Interviewer: The target is the probable [Fe-S]-dependent transcriptional repressor from Escherichia coli O7:K1.

Target sequence: MASLIQVRDLLALRGRMEAAQISQTLNTPQPMINAMLQQLESMGKAVRIQEEPDGCLSGNCKSCPEGKACLREWWALR

Starting minibinder: SMRDDILMLLEMSDRAMRRAFSEGLEGSKALRGSLRTITTLVDFMREQVPSKARELARLKAEVRRGIERFDADGAMNALSKIKEIARENI

Co-folded model of the target and the binder:
């Protein structure tokens, strides 16, 4: 309960964040953050946002397998 | 604590699954969402408790099968055992 609230409040403060950024900010293992984000999503309180990194068009992507996008996944409150 | 957080998320999934089963909500977002959360938590638990990793993998599969077949007893029994492992080992 408190941990879900901390994730929600952090997203409210910062807007959108990657799961790794949330993990570092809250000093919590990323699998736990992933589970909390999935729970918030199932409750309709958070959404995942996938987009190409800005650097993909400039060749900054390290790997872009055909059919697999160099997508970054962000989380935000709905 | 990490154990308390894992158990809280498992209990939220437990409650959501029991509701979905009792209401006949086969194929629901609640069951699918619970399966995703349980899968993520169990994979993490397998890293934390290597001695239980094979049992946890089996239990995860039993939850999945129970949800896919709309078998409440199978799914909830497996989830109960997952919670017990968390209580005793984390």
């Amino acid at each position: 309960m408190a941990s879900l609230i901390q994730v929600r409040d952090l997203l409210a403060l910062r807007g959108r964040m990657e799961a790794a950024q949330i993990s570092q900010t809250l000093n919590t293992p990323q699998p736990m953050i992933n589970a909390m984000l999935q729970q918030l999503e199932s409750m309709g309180k958070a959404v995942r946002i996938q987009e190409e990194p800005d650097g993909c068009l400039s060749g900054n992507c390290k790997s872009c397998p055909e059919g697999k996008a160099c997508l970054r996944e962000w989380w935000a409150l709905r | 604590s990490m154990r308390d957080d894992i158990l809280m998320l498992l209990e939220m999934s437990d409650r959501a699954m029991r509701r979905a089963f009792s209401e006949g909500l086969e194929g629901s977002k609640a069951l699918r969402g619970s399966l995703r959360t349980i899968t993520t938590l169990v994979d993490f638990m397998r890293e934390q408790v290597p001695s239980k990793a094979r049992e946890l993998a089996r239990l995860k599969a039993e939850v999945r099968r129970g949800i896919e077949r709309f078998d409440a007893d199978g799914a909830m029994n497996a989830l109960s055992k997952i919670k017990e492992i968390a209580r005793e080992n984390i």

Designer: Every structure and binding effect here is computed, not measured.

Interviewer: The first step mutates the binder with L9F/M12Q/T40S. On helix 1, L9 touches target M36 and Q39, and M12 touches target L4 and Q39. On helix 2, T40 meets target A35 and hydrogen-bonds to Q38.

Designer: It scores far below the start, which remains the baseline. No reliable binding arrangement emerges, so contacts cannot explain the drop.

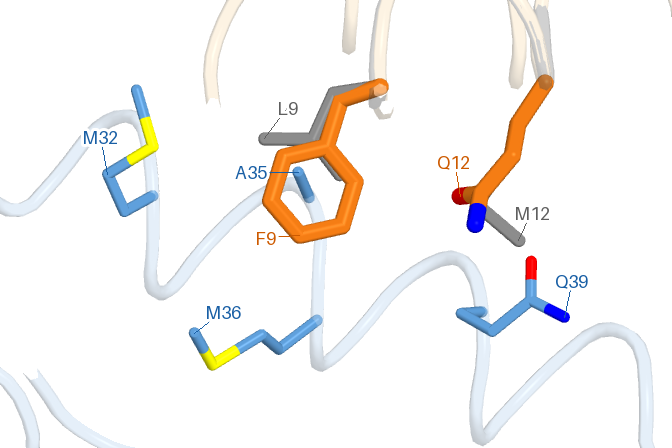
L9F/M12Q near target M32, A35, M36 and Q39, with the old binder overlaid on the new pose, old side chains gray, new ones orange and target residues blue. These views use one predicted model apiece and draw its polar contacts as dashes; the text goes by what most predictions agree on, which may be fewer bonds.

Interviewer: What about D5A? Binder D5, on helix 1, hydrogen-bonds to target S3 and rests against M36.

Designer: This is expected to be a stronger binder and becomes the baseline. Alanine touches target M1, and binder L41 gains target M32. Removing a charge beside these methionines probably outweighs losing the hydrogen bond.

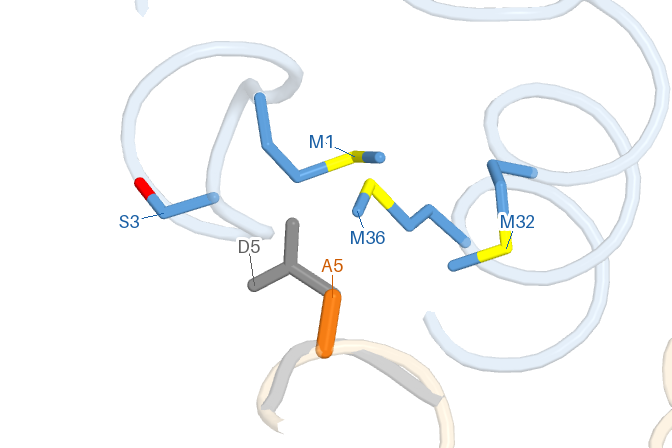
D5A with target M1, S3, M32 and M36.

Interviewer: Next is S1L/M12H/T40L. The binder's terminal S1 grazes target M1, its M12 touches target L4, Q39 and M43, and its T40 meets target A35 and Q38.

Designer: It scores below the baseline. Binder L1 still only grazes, and H12 keeps just target Q39. Binder L40 touches target N34, A35 and Q38 but loses the hydrogen bond to Q38, which binder R36 now makes. Lost nonpolar contact at position 12 may contribute.

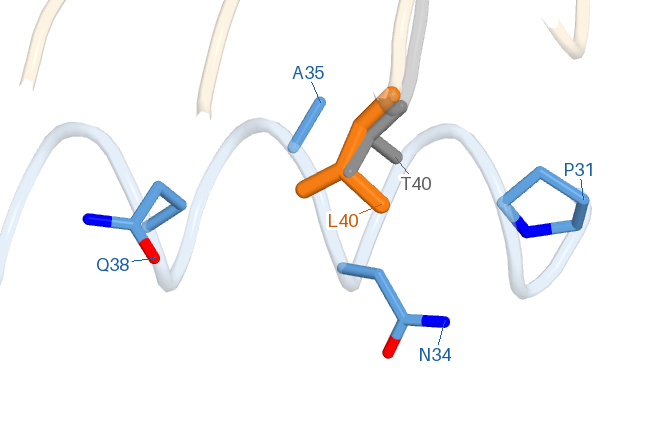
T40L with target P31, N34, A35 and Q38.

Interviewer: And A5V, replacing the alanine against target M1?

Designer: A weaker binder is expected. Valine meets target M32 instead, binder I6 loses M32, and binder T40 loses target A35 and its bond to Q38. Despite new contacts elsewhere, the branched side chain seems to shift the helices unfavorably.

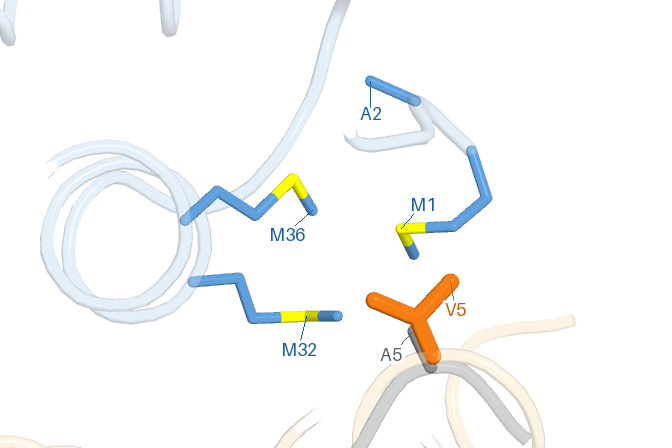
A5V with target M1, A2, M32 and M36.

Interviewer: How does M12N/G33Q/L41M fare? Binder M12 spans target L4, Q39 and M43. On helix 2, G33 skims target S42, and L41 covers target M32 and A35.

Designer: It scores far below the baseline. Binder N12 hydrogen-bonds to target Q39 but leaves L4 and M43. Binder Q33 reaches target S42, binder M41 keeps only target M32, and binder I6 and T40 lose contacts. The added polar bonds probably cannot replace the lost packing.

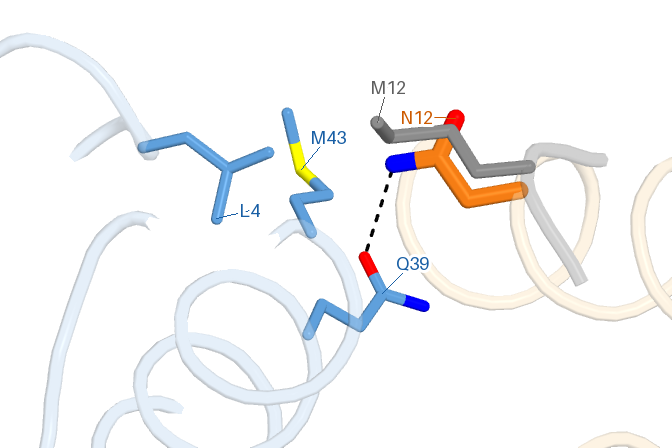
M12N with target L4, Q39 and M43.

Interviewer: Consider M12I/T37I/F44H. Besides that same methionine, it changes two helix 2 residues: T37, which brushes target A35, Q38 and Q39, and F44, which lies over target P29, P31 and M32.

Designer: The expectation is a much weaker binder, with no dependable placement on the target. A more polar ring may suit that proline and methionine patch poorly, but the mutations cannot be separated.

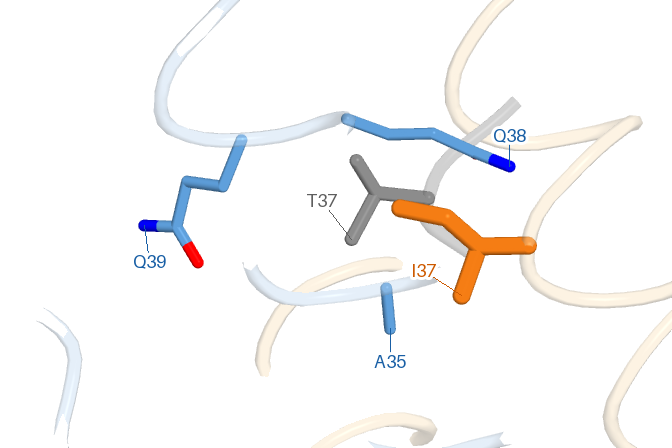
T37I with target A35, Q38 and Q39.

Interviewer: What does A5I do to the spot beside target M1?

Designer: The design scores far below the baseline. Isoleucine touches target M32 and M36, but binder M2, I6 and L9 lose target M1, M32 and Q39, respectively. Together with valine, this suggests that extra bulk here displaces neighboring contacts.

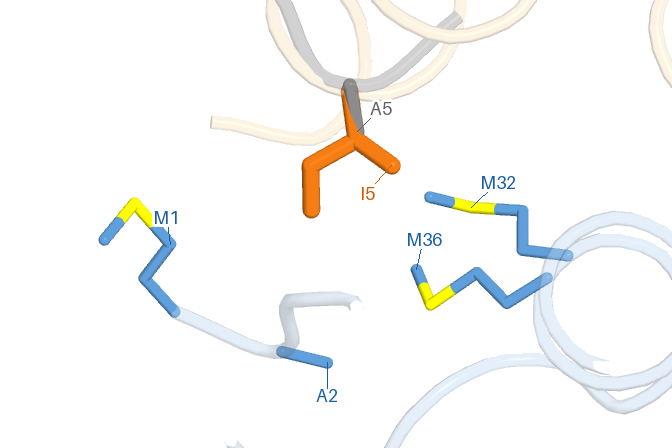
A5I with target M1, A2, M32 and M36.

Interviewer: Then comes I6V/R36N/F44V. Binder I6, on helix 1, touches target M32. On helix 2, R36 sits near the similarly charged target R48, and F44 covers the proline patch.

Designer: It is expected to be a far weaker binder, and its position is too uncertain to read contacts. Any relief of charge repulsion may be outweighed by shortening both side chains around target M32.

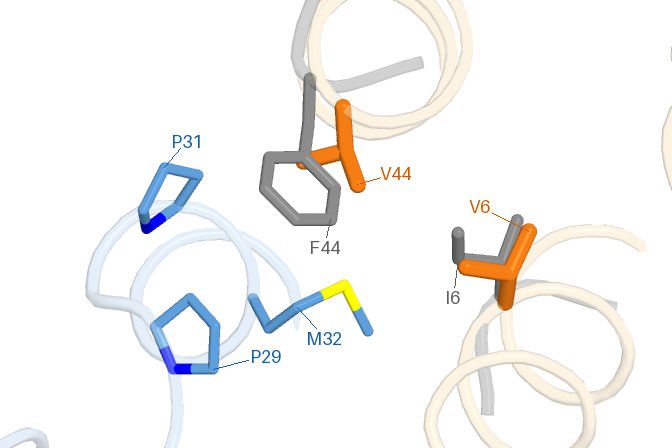
I6V/F44V with target P29, P31 and M32.

Interviewer: And I6M/M12N/F44S? The old residues touch target M32, the target's L4, Q39 and M43 cluster, and the proline patch, respectively.

Designer: This scores far below the baseline. Binder M6 retains target M32, but binder S44 keeps only target P31. Binder N12 again trades target L4 and M43 for a hydrogen bond to Q39. Small polar residues likely leave both nonpolar patches poorly covered.

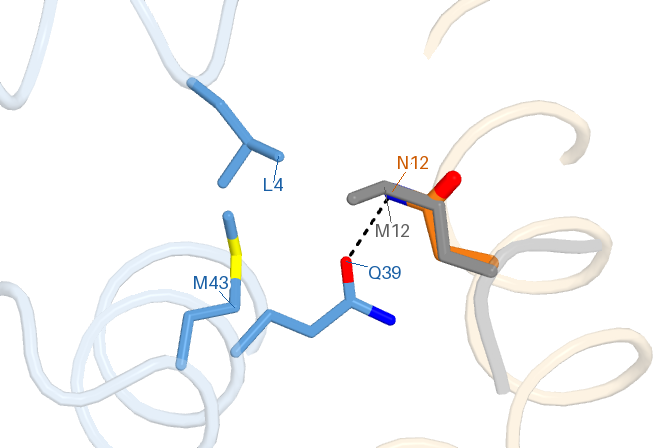
M12N with target L4, Q39 and M43.

Interviewer: What about K83M, on binder helix 4, where lysine has no lasting target contact?

Designer: It scores about level with the baseline and is not kept. Methionine makes no lasting contact either, as fits a position away from the interface.

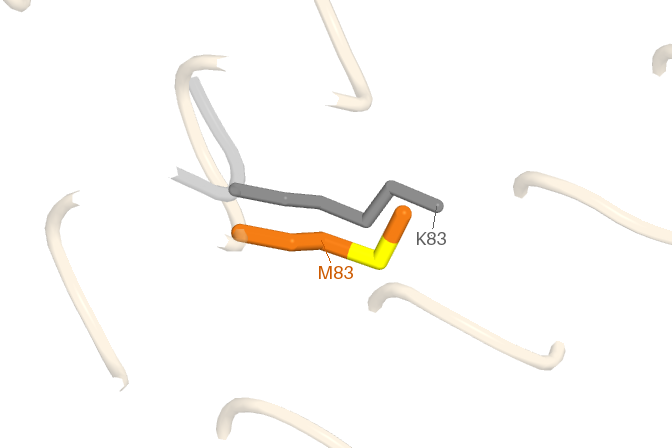
K83M, with no target residue near enough to draw.

Interviewer: The next step is S1I/A5Y/M12T. Binder S1 grazes target M1, binder A5 rests on it, and binder M12 spans target L4, Q39 and M43.

Designer: A much weaker binder is expected, without a trustworthy docking arrangement. Tyrosine may be too large for position 5, as valine and isoleucine suggest, though the other mutations could contribute.

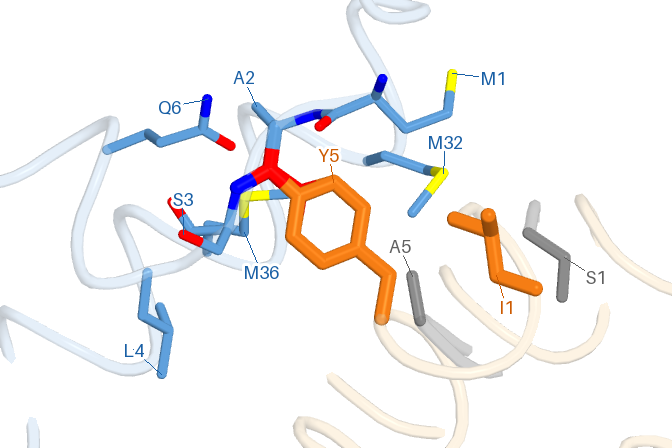
S1I/A5Y with target residues including M1, S3, M32 and M36.

Interviewer: How about M2Y/G33Q/T37S? Binder M2, on helix 1, touches target M1. Binder G33 skims target S42, and binder T37 brushes target A35, Q38 and Q39.

Designer: It scores below the baseline. Each new side chain gains something: tyrosine reaches target P29, glutamine meets target S42, and serine hydrogen-bonds to target Q38. However, binder A5, L9 and L41 lose target M1, Q39 and M32, respectively, which may cost more.

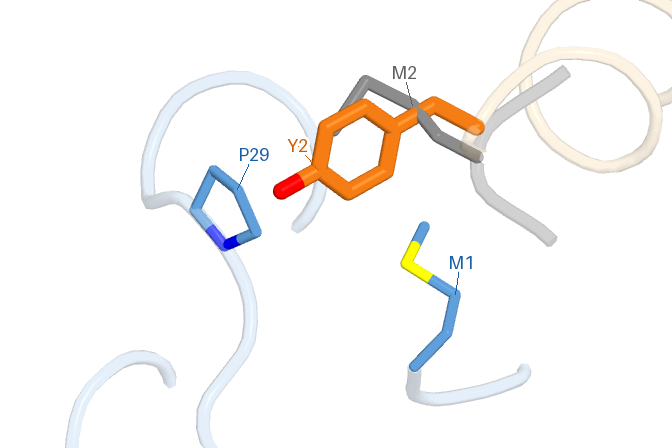
M2Y with target M1 and P29.

Interviewer: What happens with S13N/A16R/K29R? Binder S13, on helix 1, lightly touches target Q39. Neither A16, a turn along, nor K29, on helix 2, has a steady target partner.

Designer: It scores above the baseline and replaces it. Binder N13 hydrogen-bonds to target Q39 and binder R16 to target S42, while binder R29 stays unengaged and binder L9 loses target M36. Longer polar side chains plausibly extend the interface, though no mutation is tested alone.

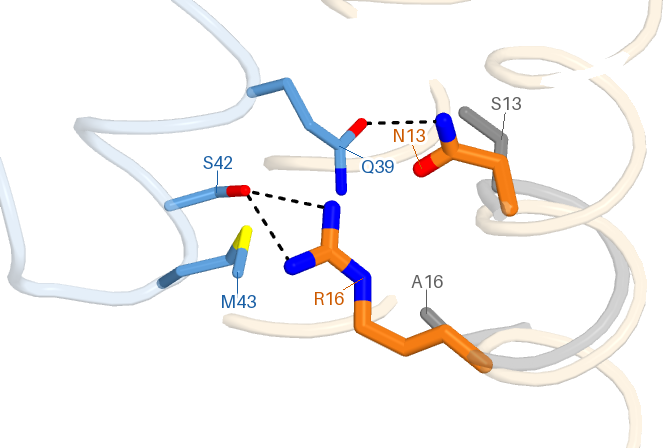
S13N/A16R with target Q39, S42 and M43.

Interviewer: And G24R/E26P/T37V? Binder G24 and E26 lie in a loop without steady target contact, while T37 still brushes target A35, Q38 and Q39.

Designer: This is expected to be a slightly stronger binder and is carried forward. Valine settles against target Q38 and Q39, and the loop residues remain unengaged. Swapping threonine's hydroxyl for a methyl may improve the fit at similar size, but an indirect loop effect is also possible.

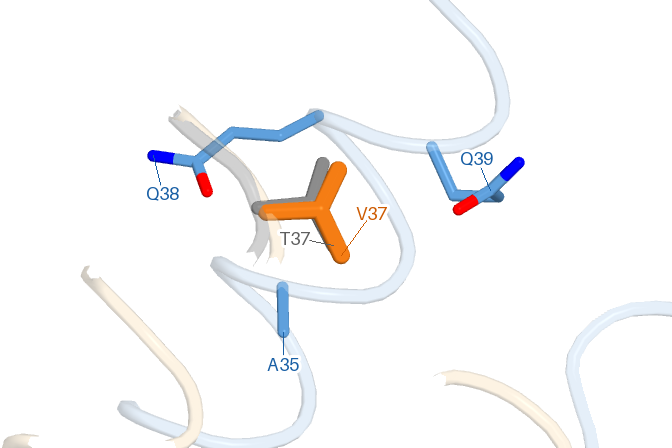
T37V with target A35, Q38 and Q39.

Interviewer: What about M8S/M12L/F44L? Binder M8, on helix 1, only grazes target L4. Binder M12 spans target L4, Q39 and M43, and binder F44 covers target P29, P31 and M32.

Designer: It scores about the same, so the baseline stands. Binder S8 makes no steady contact, L12 keeps target Q39, and L44 keeps target P31 and M32. Binder I6 and L41 lose target M32, but binder M2, A5 and L9 pick up target P29, M32 and L4, respectively. Leucine may be tolerated because it stays nonpolar while neighbors compensate.

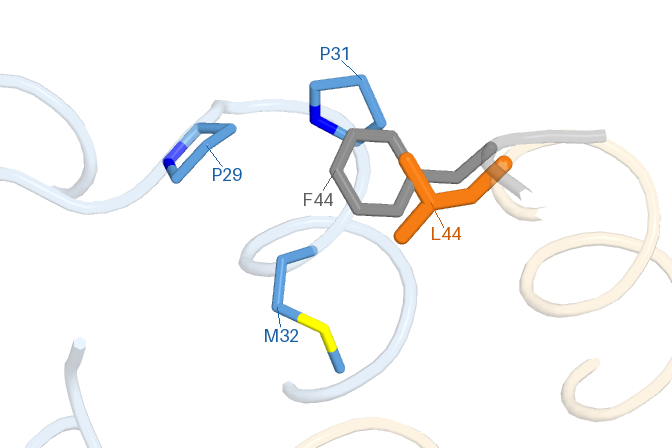
F44L with target P29, P31 and M32.

Interviewer: Which design comes out best overall?

Designer: The one carrying D5A/S13N/A16R/G24R/E26P/K29R/T37V. It scores far above the start, and its interface is predicted with confidence.

Final sequence: SMRDAILMLLEMNDRRMRRAFSERLPGSRALRGSLRVITTLVDFMREQVPSKARELARLKAEVRRGIERFDADGAMNALSKIKEIARENI

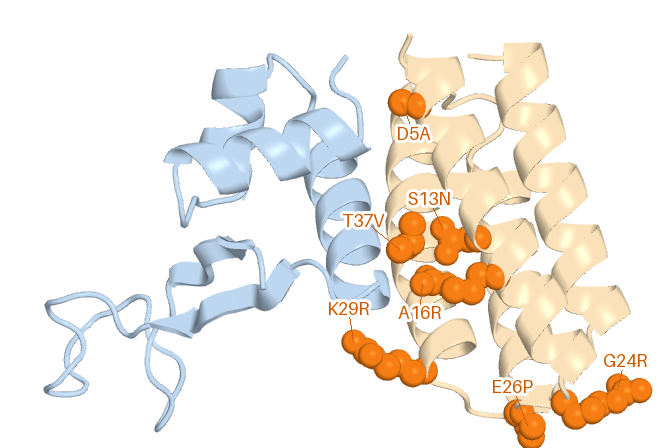
The whole final complex, with the target pale blue, the binder pale orange and side chains that differ from the start as orange spheres.

Interviewer: So what does this target want from a binder?

Designer: The predictions favor nonpolar coverage from two helices. Binder I6, L41 and F44 surround target M32, with F44 also covering target P29 and P31. Binder M12 reaches target L4 and M43, while binder M2 and A5 meet target M1. Position 5 has the clearest evidence, from single mutations: small, uncharged alanine scores above aspartate, valine and isoleucine.

They also favor hydrogen bonds beside that packing, from binder N13, R16 and T40 to target Q39, S42 and Q38, respectively, with nonpolar binder L9 and V37 lying against target Q39.

They disfavor bulk at binder position 5 and, less certainly because those mutations come in groups, polar or beta-branched residues at 12 and 44, where leucine appears tolerable. New contacts that come at the expense of existing nonpolar packing often accompany weaker predicted binding.